What a charged, greasy helical face asks of a small binder

How does a small helical protein hold a surface that is greasy in the middle and charged around the edge? Oily side chains must be covered by oily partners, while each charge at the rim wants an opposite charge, or at least no like charge pressed against it. The target is an MPN domain-containing protein from Pseudomonadota, possibly shown as one domain of a longer chain. The binder is a minibinder of 79 residues. Nothing here has been measured: the structures are computed, and each binding change is a structure prediction model's judgement of that variant's interface.

Target sequence: MFTEKEVRFIALAHKIVARRLITSDSMSSPALMHEYLFTKLAVLEHEVFLLILLDNQHRIIESVEISRGTIDQASVYPREVVKTALQYNAAVVMFAHNHPSGVAEPSRADHQITERLQAALGLVDIRVLDHFVVGGETIISFAERGYL
Starting binder sequence: NSAAERRDEREAADLFEDIYRNARKSDAALTPDEIRRYAILLRIAERVFFHPGVDNRRAKRRTREFRDIFLRRLRLALQ

This is the structural model for those sequences.
């Protein structure tokens, strides 16, 4: 369990890394995206599902926490995801979540919710670019694995 | 790069200085909780302070020293 000073350090580190990613020229820097996700998600002891909102140039508009706790079709609502994406005028999105176990391999539930959200967002012409799973120091990309 | 960015980096360095000093207080083998926490803290410190353009020699030195503490105490835990 992290101490109060350790928590403050981690939060500030994430702010620094997030600023570097946002001010970078594009999503052409996988290393910055991985550090952003690591500082945000690797430290958590519970599951969090993030919606990452991108503009037409694939620059990050915002990152929104959609769900806490077990990630499944009962805890992640496509209507709220679509609503949020439209509110931010996102052209494309990405998803990210963590496995506190440290095992980054996507579960069957992870695949199912990804497919469901992709279908819902597709109806409003919003493309899902990737889904990242963070387990310990490992990050798995659905796109790199061919799951998208 | 900005004044706000450099202020955040200095504050992060000050917080990490305290984390380093606390880690230095013990030579005991790391517990399983400490192994997880120190590995995460070390990787975060490396990404923040070893980033090109960061000019904070103390923070970089403390990161390397923290790594040495981590590795030494981890070896004791693995015996």
């Amino acid at each position: 369990m992290f101490t109060e000073k350790e928590v403050r350090f981690i939060a500030l580190a994430h702010k620094i890394v997030a600023r570097r990613l946002i001010t970078s020229d594009s999503m052409s820097s996988p290393a910055l995206m991985h550090e952003y996700l690591f500082t945000k998600l690797a430290v958590l002891e519970h599951e969090v599902f993030l919606l990452i909102l991108l503009d037409n140039q694939h620059r990050i508009i915002e990152s929104v926490e959609i769900s806490r706790g077990t990630i499944d079709q009962a805890s992640v609502y496509p209507r709220e995801v679509v609503k949020t994406a439209l509110q931010y005028n996102a052209a494309v999105v990405m998803f990210a979540h963590n496995h506190p176990s440290g095992v980054a391999e996507p579960s069957r539930a992870d695949h199912q919710i990804t497919e469901r959200l992709q279908a819902a967002l597709g109806l409003v012409d919003i493309r899902v670019l990737d889904h990242f799973v963070v387990g310990g120091e490992t990050i798995i990309s659905f796109a790199e694995r061919g799951y998208l | 790069n900005s004044a706000a960015e450099r202020r955040d980096e200095r504050e992060a360095a000050d917080l990490f200085e305290d984390i380093y000093r606390n880690a230095r207080k013990s030579d005991a083998a790391l517990t399983p909780d400490e192994i997880r926490r120190y590995a995460i803290l070390l990787r975060i410190a490396e990404r923040v302070f070893f980033h090109p353009g960061v000019d904070n020699r103390r923070a970089k030195r403390r990161t390397r020293e923290f790594r040495d503490i981590f590795l030494r105490r981890l070896r004791l835990a693995l015996q």

On the target, Phe9, Leu12, Ala13 and Phe38 offer greasy surface. Around them lie positive Lys5, Lys15, Arg19 and Arg20 and negative Glu6, Glu35 and Glu45. The binder answers with helix 1 and helix 2. The starting design is the first baseline, and a mutant replaces it only when predicted to bind better.

1. On binder helix 2, what follows from swapping large side chains for smaller polar or aromatic ones: Arg37 to Gln, Leu41 to His and Arg43 to His?
Result: The mutant is predicted to be neutral, and the baseline stands. Arg37 had a salt bridge to target Glu6, which Gln37 loses while still touching Phe2. His41 gives up Phe9 but gains a hydrogen bond to Glu6, and His43 adds one to Glu35 while staying on Phe38. A fair inference is that new polar contacts make up for the lost charge pair.

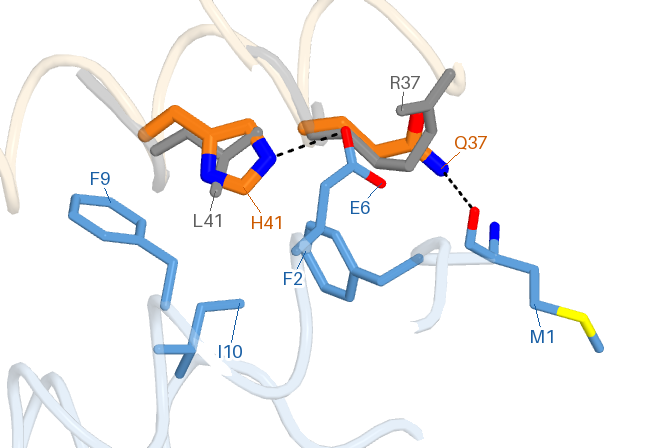
Binder mutations Leu41 to His and Arg37 to Gln, new side chains orange and old ones gray, near target Met1, Phe2, Glu6, Phe9 and Ile10 in blue. Each close-up shows one of several predicted models, with close polar atoms joined by dashes; the text follows the consensus of the predictions, so the two can differ.

2. What if a charge is removed from helix 1 and another reversed on helix 2, through Glu9 to Val and Asp33 to Arg?
Result: The pair is predicted to improve binding plainly, and it becomes the new baseline. Glu9 had paired with target Arg20; Val9 rests on Ile16 instead, and binder Glu5 picks up the Arg20 pairing. Asp33 had bonded to the backbone of Met1, whereas Arg33 forms a salt bridge with Glu45. Matching opposite charges at Glu45 probably helps, but the mutant cannot say which mutation matters more.

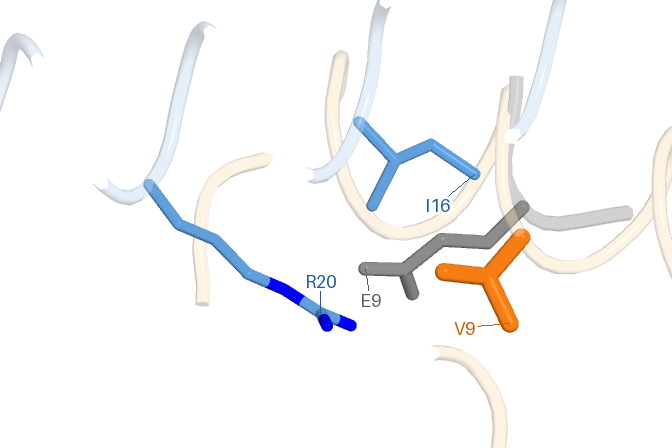
Binder mutation Glu9 to Val beside target Ile16 and Arg20.

3. Can side chains of altered length or polarity serve at three contact positions, with Glu11 to Asp on helix 1 and Arg37 to Leu and Ile44 to Met on helix 2?
Result: The calculation disfavors this mutant plainly, so the baseline stays. Asp11 has only a marginal touch on target Leu12, where Glu11 packed properly. Leu37 keeps Phe2 and Glu6 in contact but drops the salt bridge to Glu6. Met44 actually adds Ala13 and Thr39 to the Phe9, Ile10 and Phe38 contacts of Ile44. The shorter Asp11 may be part of the cost, though the mutations are not separated.

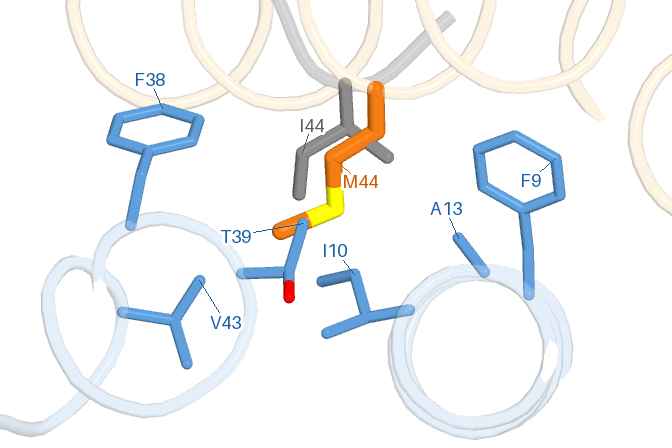
Binder mutation Ile44 to Met among target Phe9, Ile10, Ala13, Phe38, Thr39 and Val43.

4. How does the complex take a greasy residue in place of a charge, Arg37 to Ile, alongside Phe49 to His at the end of helix 2 and His51 to Asp in the loop beyond?
Result: Predicted binding is essentially unchanged, and the baseline is kept. Ile37 loses the salt bridge to target Glu6 but packs on Met1 and Phe2. His49 makes only a faint contact with Phe9, which Phe49 had packed against. Asp51 adds a salt bridge to Arg20, where His51 had only packed. That opposite-charge pair plausibly offsets some of the losses.

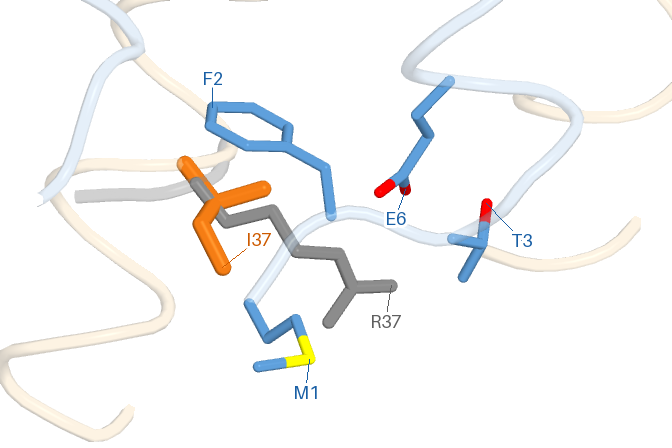
Binder mutation Arg37 to Ile near target Met1, Phe2, Thr3 and Glu6.

5. If charge is preserved but shape is altered, does anything move? The mutations are Glu5 to Asp on helix 1, with Arg43 to Lys and Phe49 to Tyr on helix 2.
Result: This mutant is predicted to be neutral, and the baseline carries on. Asp5 trades its salt bridge with target Arg20 for one with Arg19. Lys43 still packs on Phe38 and still bonds to the backbone of Glu137, while Tyr49 only grazes Phe9. Conserved charge at 5 and 43 is the likely reason so little changes.

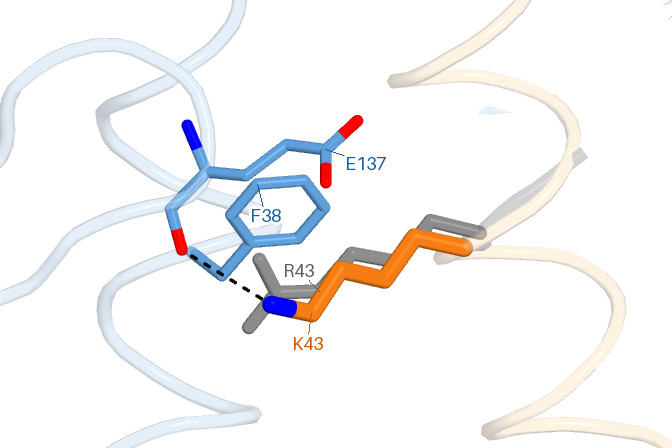
Binder mutation Arg43 to Lys beside target Phe38 and Glu137.

6. Does more greasy bulk help? Consider Glu11 to Trp on helix 1 with Ala45 to Val on helix 2.
Result: The answer is a neutral prediction, with no change of baseline. Trp11 packs on target Leu12, just as Glu11 did. Val45 settles on Phe9, which Ala45 hardly reached, yet binder Leu41 loses its own Phe9 contact and Arg37 stops packing on Glu6. The extra bulk seems to redistribute contacts rather than add to them.

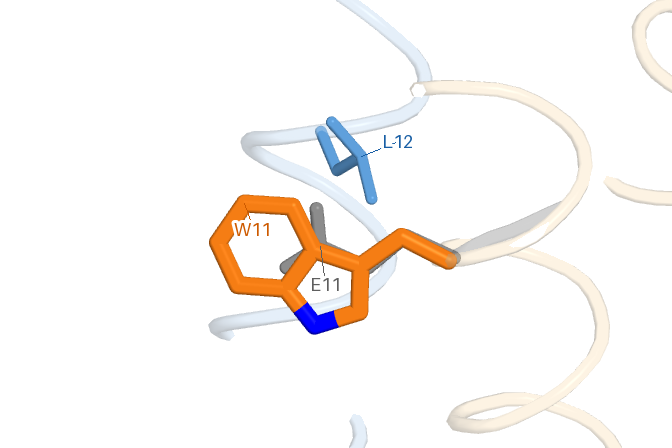
Binder mutation Glu11 to Trp against target Leu12.

7. What of another greasy choice at the same helix 1 position, Glu11 to Ile, joined by Asp18 to Glu on that helix and Arg43 to Lys on helix 2?
Result: The calculation finds this mutant neutral, and the baseline remains. Ile11 keeps the packing on target Leu12. Glu18 still packs on Lys5 but no longer forms the salt bridge that Asp18 made. Lys43 again holds Phe38 and the backbone of Glu137. Because Leu12 is itself greasy, it plausibly accepts Ile as readily as the carbon chain of Glu.

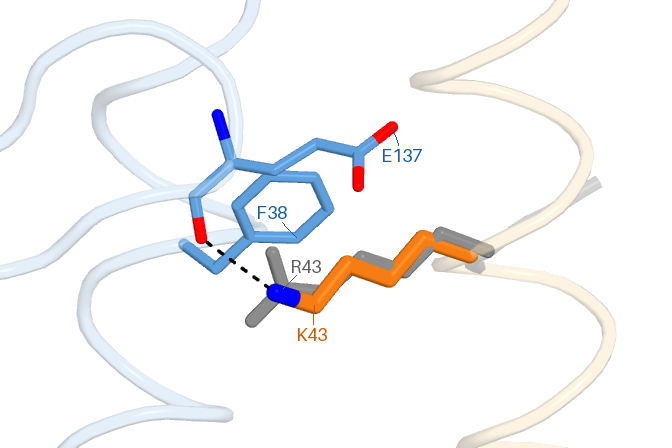
Binder mutation Arg43 to Lys with target Phe38 and Glu137.

8. Can helix 2 give up two positive charges at once, through Arg37 to Ile and Arg43 to Met?
Result: Doing so is predicted to be neutral, and the mutant is not carried forward. Ile37 loses the salt bridge to target Glu6 but stays packed on Phe2. Met43 loses the bond to the backbone of Glu137 but still covers Phe38 and packs on Glu137. The remaining greasy contact probably compensates for the missing charges.

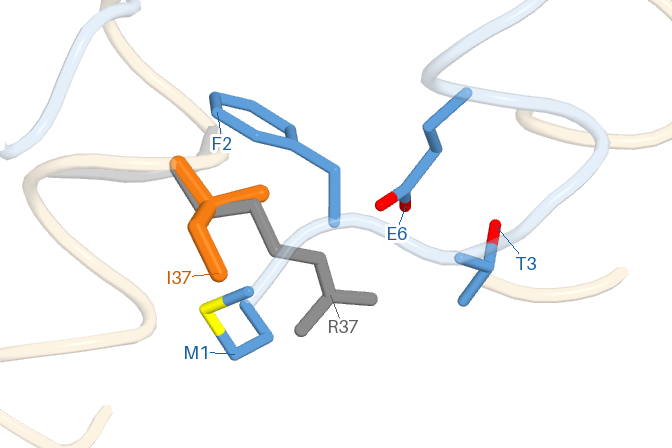
Binder mutation Arg37 to Ile, with target Met1, Phe2, Thr3 and Glu6 shown.

9. Now let greasy bulk shift between helices while a charge disappears: Phe16 to Val on helix 1, with Ala45 to Ile and Arg47 to Ala on helix 2. What results?
Result: The mutant is predicted to stabilize the complex, a plain gain, and becomes the new baseline. Val16 still packs on target Phe9, and Ile45 now does so too, where Ala45 scarcely met it. Ala47 keeps the packing on Glu35 and its own backbone's hydrogen bond to Arg20. Fuller greasy cover of Phe9 is a reasonable inference, but the credit belongs to the group.

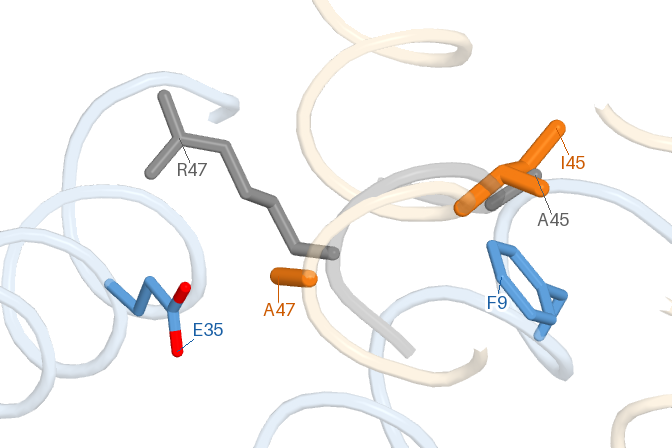
Binder mutations Arg47 to Ala and Ala45 to Ile near target Phe9 and Glu35.

10. Suppose polarity is turned around at three places: Glu5 to Ile on helix 1, and Ile40 to Asp and Val48 to Gln on helix 2. Does the complex hold?
Result: The combination is predicted to impair binding severely, so the baseline is retained. Before, Glu5 paired with target Arg19 and Arg20, Ile40 packed on Phe2 and Phe38, and Val48 packed on Ala13. Afterwards the model cannot place the binder reliably, leaving no new contacts to read. Putting a charge at greasy position 40 is a likely contributor, though not an isolated one.

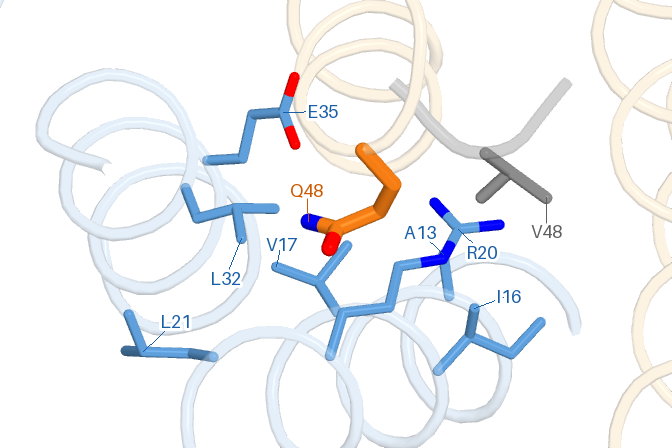
Binder mutation Val48 to Gln, laid onto the earlier pose, near target Ala13, Ile16, Val17, Arg20, Leu21, Leu32 and Glu35.

11. Three more helix 2 positions come up: Arg33 to Glu, Arg43 to Met and Val48 to Ala. Is the new mix tolerated?
Result: It is predicted to be deleterious, plainly so, and the baseline is unchanged. Yet the contacts look largely intact. Glu33 bonds to the backbone of target Met1, Met43 stays on Phe38, and Ala48 keeps both its packing on Ala13 and its backbone's bond to Arg20. Binder Glu5 does lose its salt bridge with Arg19. Smaller Ala48 may fill the site less well, but the contacts do not settle the matter.

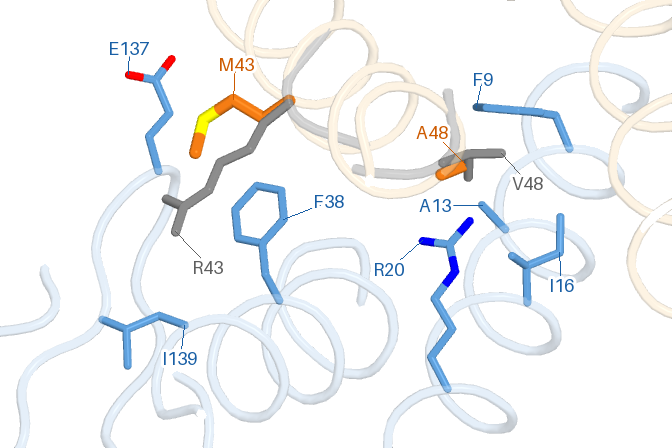
Binder mutations Val48 to Ala and Arg43 to Met among target Phe9, Ala13, Ile16, Arg20, Phe38, Glu137 and Ile139.

12. How much does the length of an acid matter on helix 1, with Asp8 to Glu, when helix 2 also takes Arg37 to His?
Result: Very little, since the mutant is predicted to be neutral and the baseline holds. Glu8 keeps the salt bridges to target Lys15 and Arg19 and the packing on Leu12 and Ile16. His37 stays on Phe2 and replaces the salt bridge to Glu6 with a hydrogen bond. Retaining the negative charge at 8 probably explains much of this tolerance.

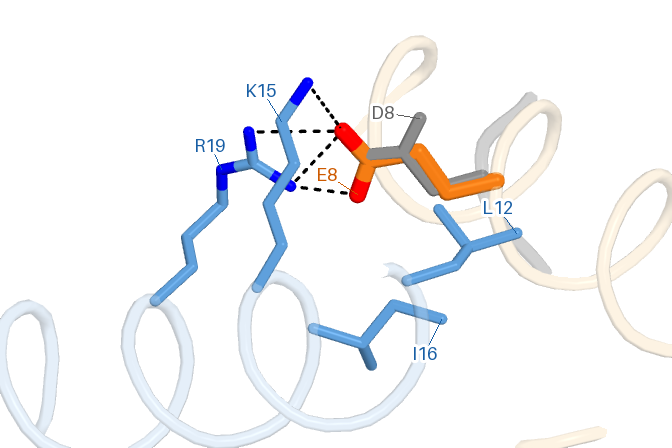
Binder mutation Asp8 to Glu facing target Leu12, Lys15, Ile16 and Arg19.

13. On helix 2, what if one greasy side chain shrinks while an aromatic one arrives nearby: Arg36 to His, Ile40 to Ala and Arg43 to Phe?
Result: The calculation calls it neutral, and the baseline does not move. Ala40 loses target Phe2 but keeps Phe38. Phe43 gives up the bond to the backbone of Glu137 and packs on His34, Glu35 and Phe38. Arg36 had little contact to lose. The new aromatic surface at 43 plausibly makes up for the smaller residue at 40.

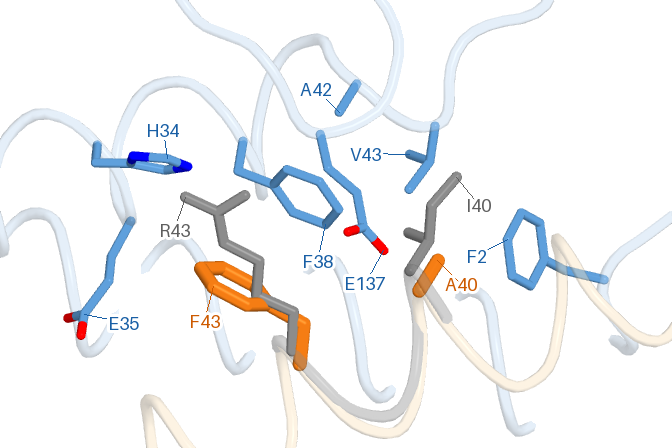
Binder mutations Arg43 to Phe and Ile40 to Ala near target Phe2, His34, Glu35, Phe38, Ala42, Val43 and Glu137.

14. What happens when a contact residue grows and two positions away from the interface change charge, with Tyr38 to Asp and Ala47 to Ile on helix 2 and Arg67 to Glu on helix 3?
Result: The trio is favored by the calculation, a plain improvement, and supplies the new baseline. Ile47 keeps Ala47's packing on target Glu35 and its backbone bond to Arg20, and adds Phe38. Arg33 regains its salt bridge with Glu45, though Ile40 loses Phe2. Positions 38 and 67 show no steady target contact before or after, so their share is unexplained. Larger, greasy Ile47 meeting Phe38 is the clearest plausible benefit.

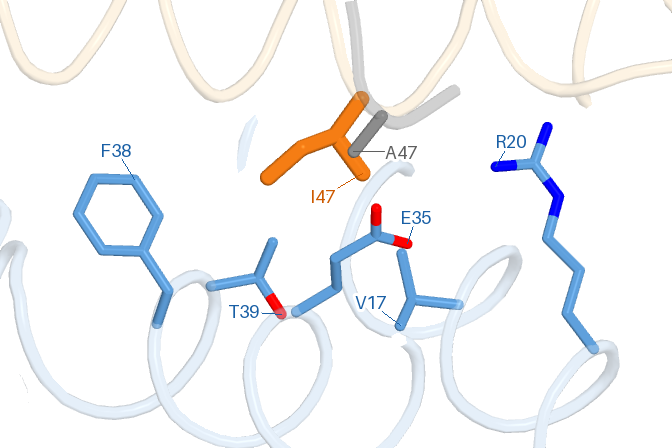
Binder mutation Ala47 to Ile near target Val17, Arg20, Glu35, Phe38 and Thr39.

15. Could the interface absorb Glu11 to Leu on helix 1 together with Arg37 to Lys and Leu41 to Asp on helix 2?
Result: This mutant is predicted to destabilize the complex drastically, and the baseline survives. Glu11 had packed on target Leu12, Arg37 had paired with Glu6, and Leu41 had covered Phe2, Glu6 and Ile10. The model offers no dependable placement for the mutant, so its contacts cannot be compared. Asp41 would bring negative charge to a spot that had faced greasy residues and negative Glu6, a probable but unisolated cause.

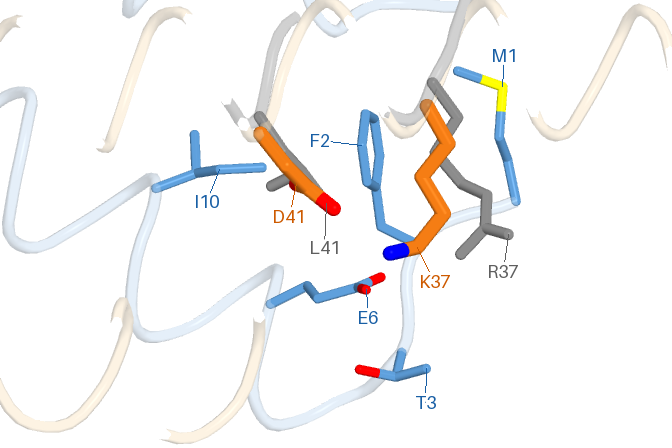
Binder mutations Leu41 to Asp and Arg37 to Lys, laid onto the earlier pose, near target Met1, Phe2, Thr3, Glu6 and Ile10.

16. Is there room for a large aromatic at the edge of helix 2, Arg37 to Trp, with Arg43 to Ile on the same helix?
Result: Binding is predicted to stay level, and the baseline is kept. Trp37 loses the salt bridge to target Glu6 but packs on Phe2, Val43 and Glu45. Ile43 holds Phe38 and adds Glu137. Elsewhere Leu41 loses Phe2 and Ile47 loses Phe38. The broad aromatic surface seems to gain contacts at the expense of its neighbors.

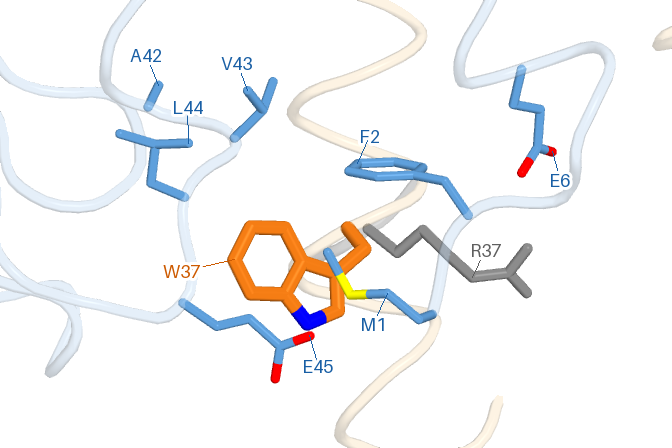
Binder mutation Arg37 to Trp near target Met1, Phe2, Glu6, Ala42, Val43, Leu44 and Glu45.

17. Finally, what does reversing a charge on helix 1 do, Glu11 to Arg, when helix 2 also loses one through Glu46 to Gln?
Result: The mutant is predicted to be neutral and is not adopted. Arg11 still packs on target Leu12 but now sits close to Lys15, a like charge. Position 46 has no steady target contact in either version. Retained packing on Leu12 probably offsets any repulsion.

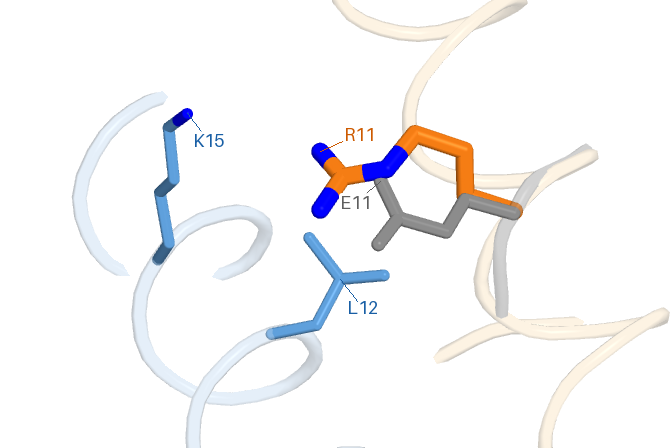
Binder mutation Glu11 to Arg near target Leu12 and Lys15.

The best design overall is therefore the baseline set by the mutant with Tyr38 to Asp, Ala47 to Ile and Arg67 to Glu, which also carries Glu9 to Val, Asp33 to Arg, Phe16 to Val and Ala45 to Ile. Its predicted gain over the starting design is large.

Final binder sequence: NSAAERRDVREAADLVEDIYRNARKSDAALTPREIRRDAILLRIIEIVFFHPGVDNRRAKRRTREFEDIFLRRLRLALQ

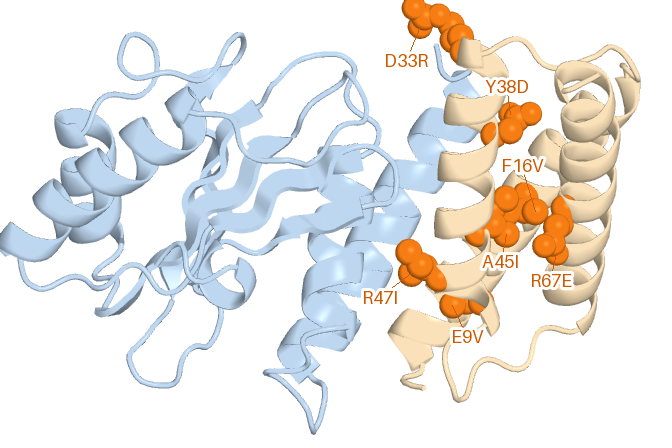
The whole final complex, target pale blue and binder pale orange, with side chains that differ from the start as orange spheres.

What, then, does this target want? The predictions favor a greasy core on the binder. Ala12, Leu15, Val16, Ile19, Ile44 and Ile45 gather around target Phe9, while Ile40, Ile44 and Ile47 cover Phe38. Val16, Ile45 and Ile47 arrived in improving mutants, but always in company.

Around that core, the predictions favor acids on helix 1 facing the target's positive rim: Glu5 toward Arg20, Asp8 toward Lys15 and Arg19, and Asp18 toward Lys5. Swapping Asp and Glu at these positions is tolerated. On helix 2, Arg33 suits Glu45.

Some positions are forgiving. Position 43 accepts many side chains that still pack on Phe38, and position 37 accepts several that still touch Phe2, even without the salt bridge to Glu6. At position 11, Trp, Ile and Arg all keep Leu12 covered at no predicted cost; Asp, which barely reaches it, appears only in a losing mutant.

What should be avoided? Chiefly, acids at the greasy positions 40 and 41: each appears in a mutant whose predicted complex falls apart, whereas Ala40 and His41 are tolerated in theirs. Val48 also looks worth keeping, since both its replacements belong to losing mutants, though neither was tested alone.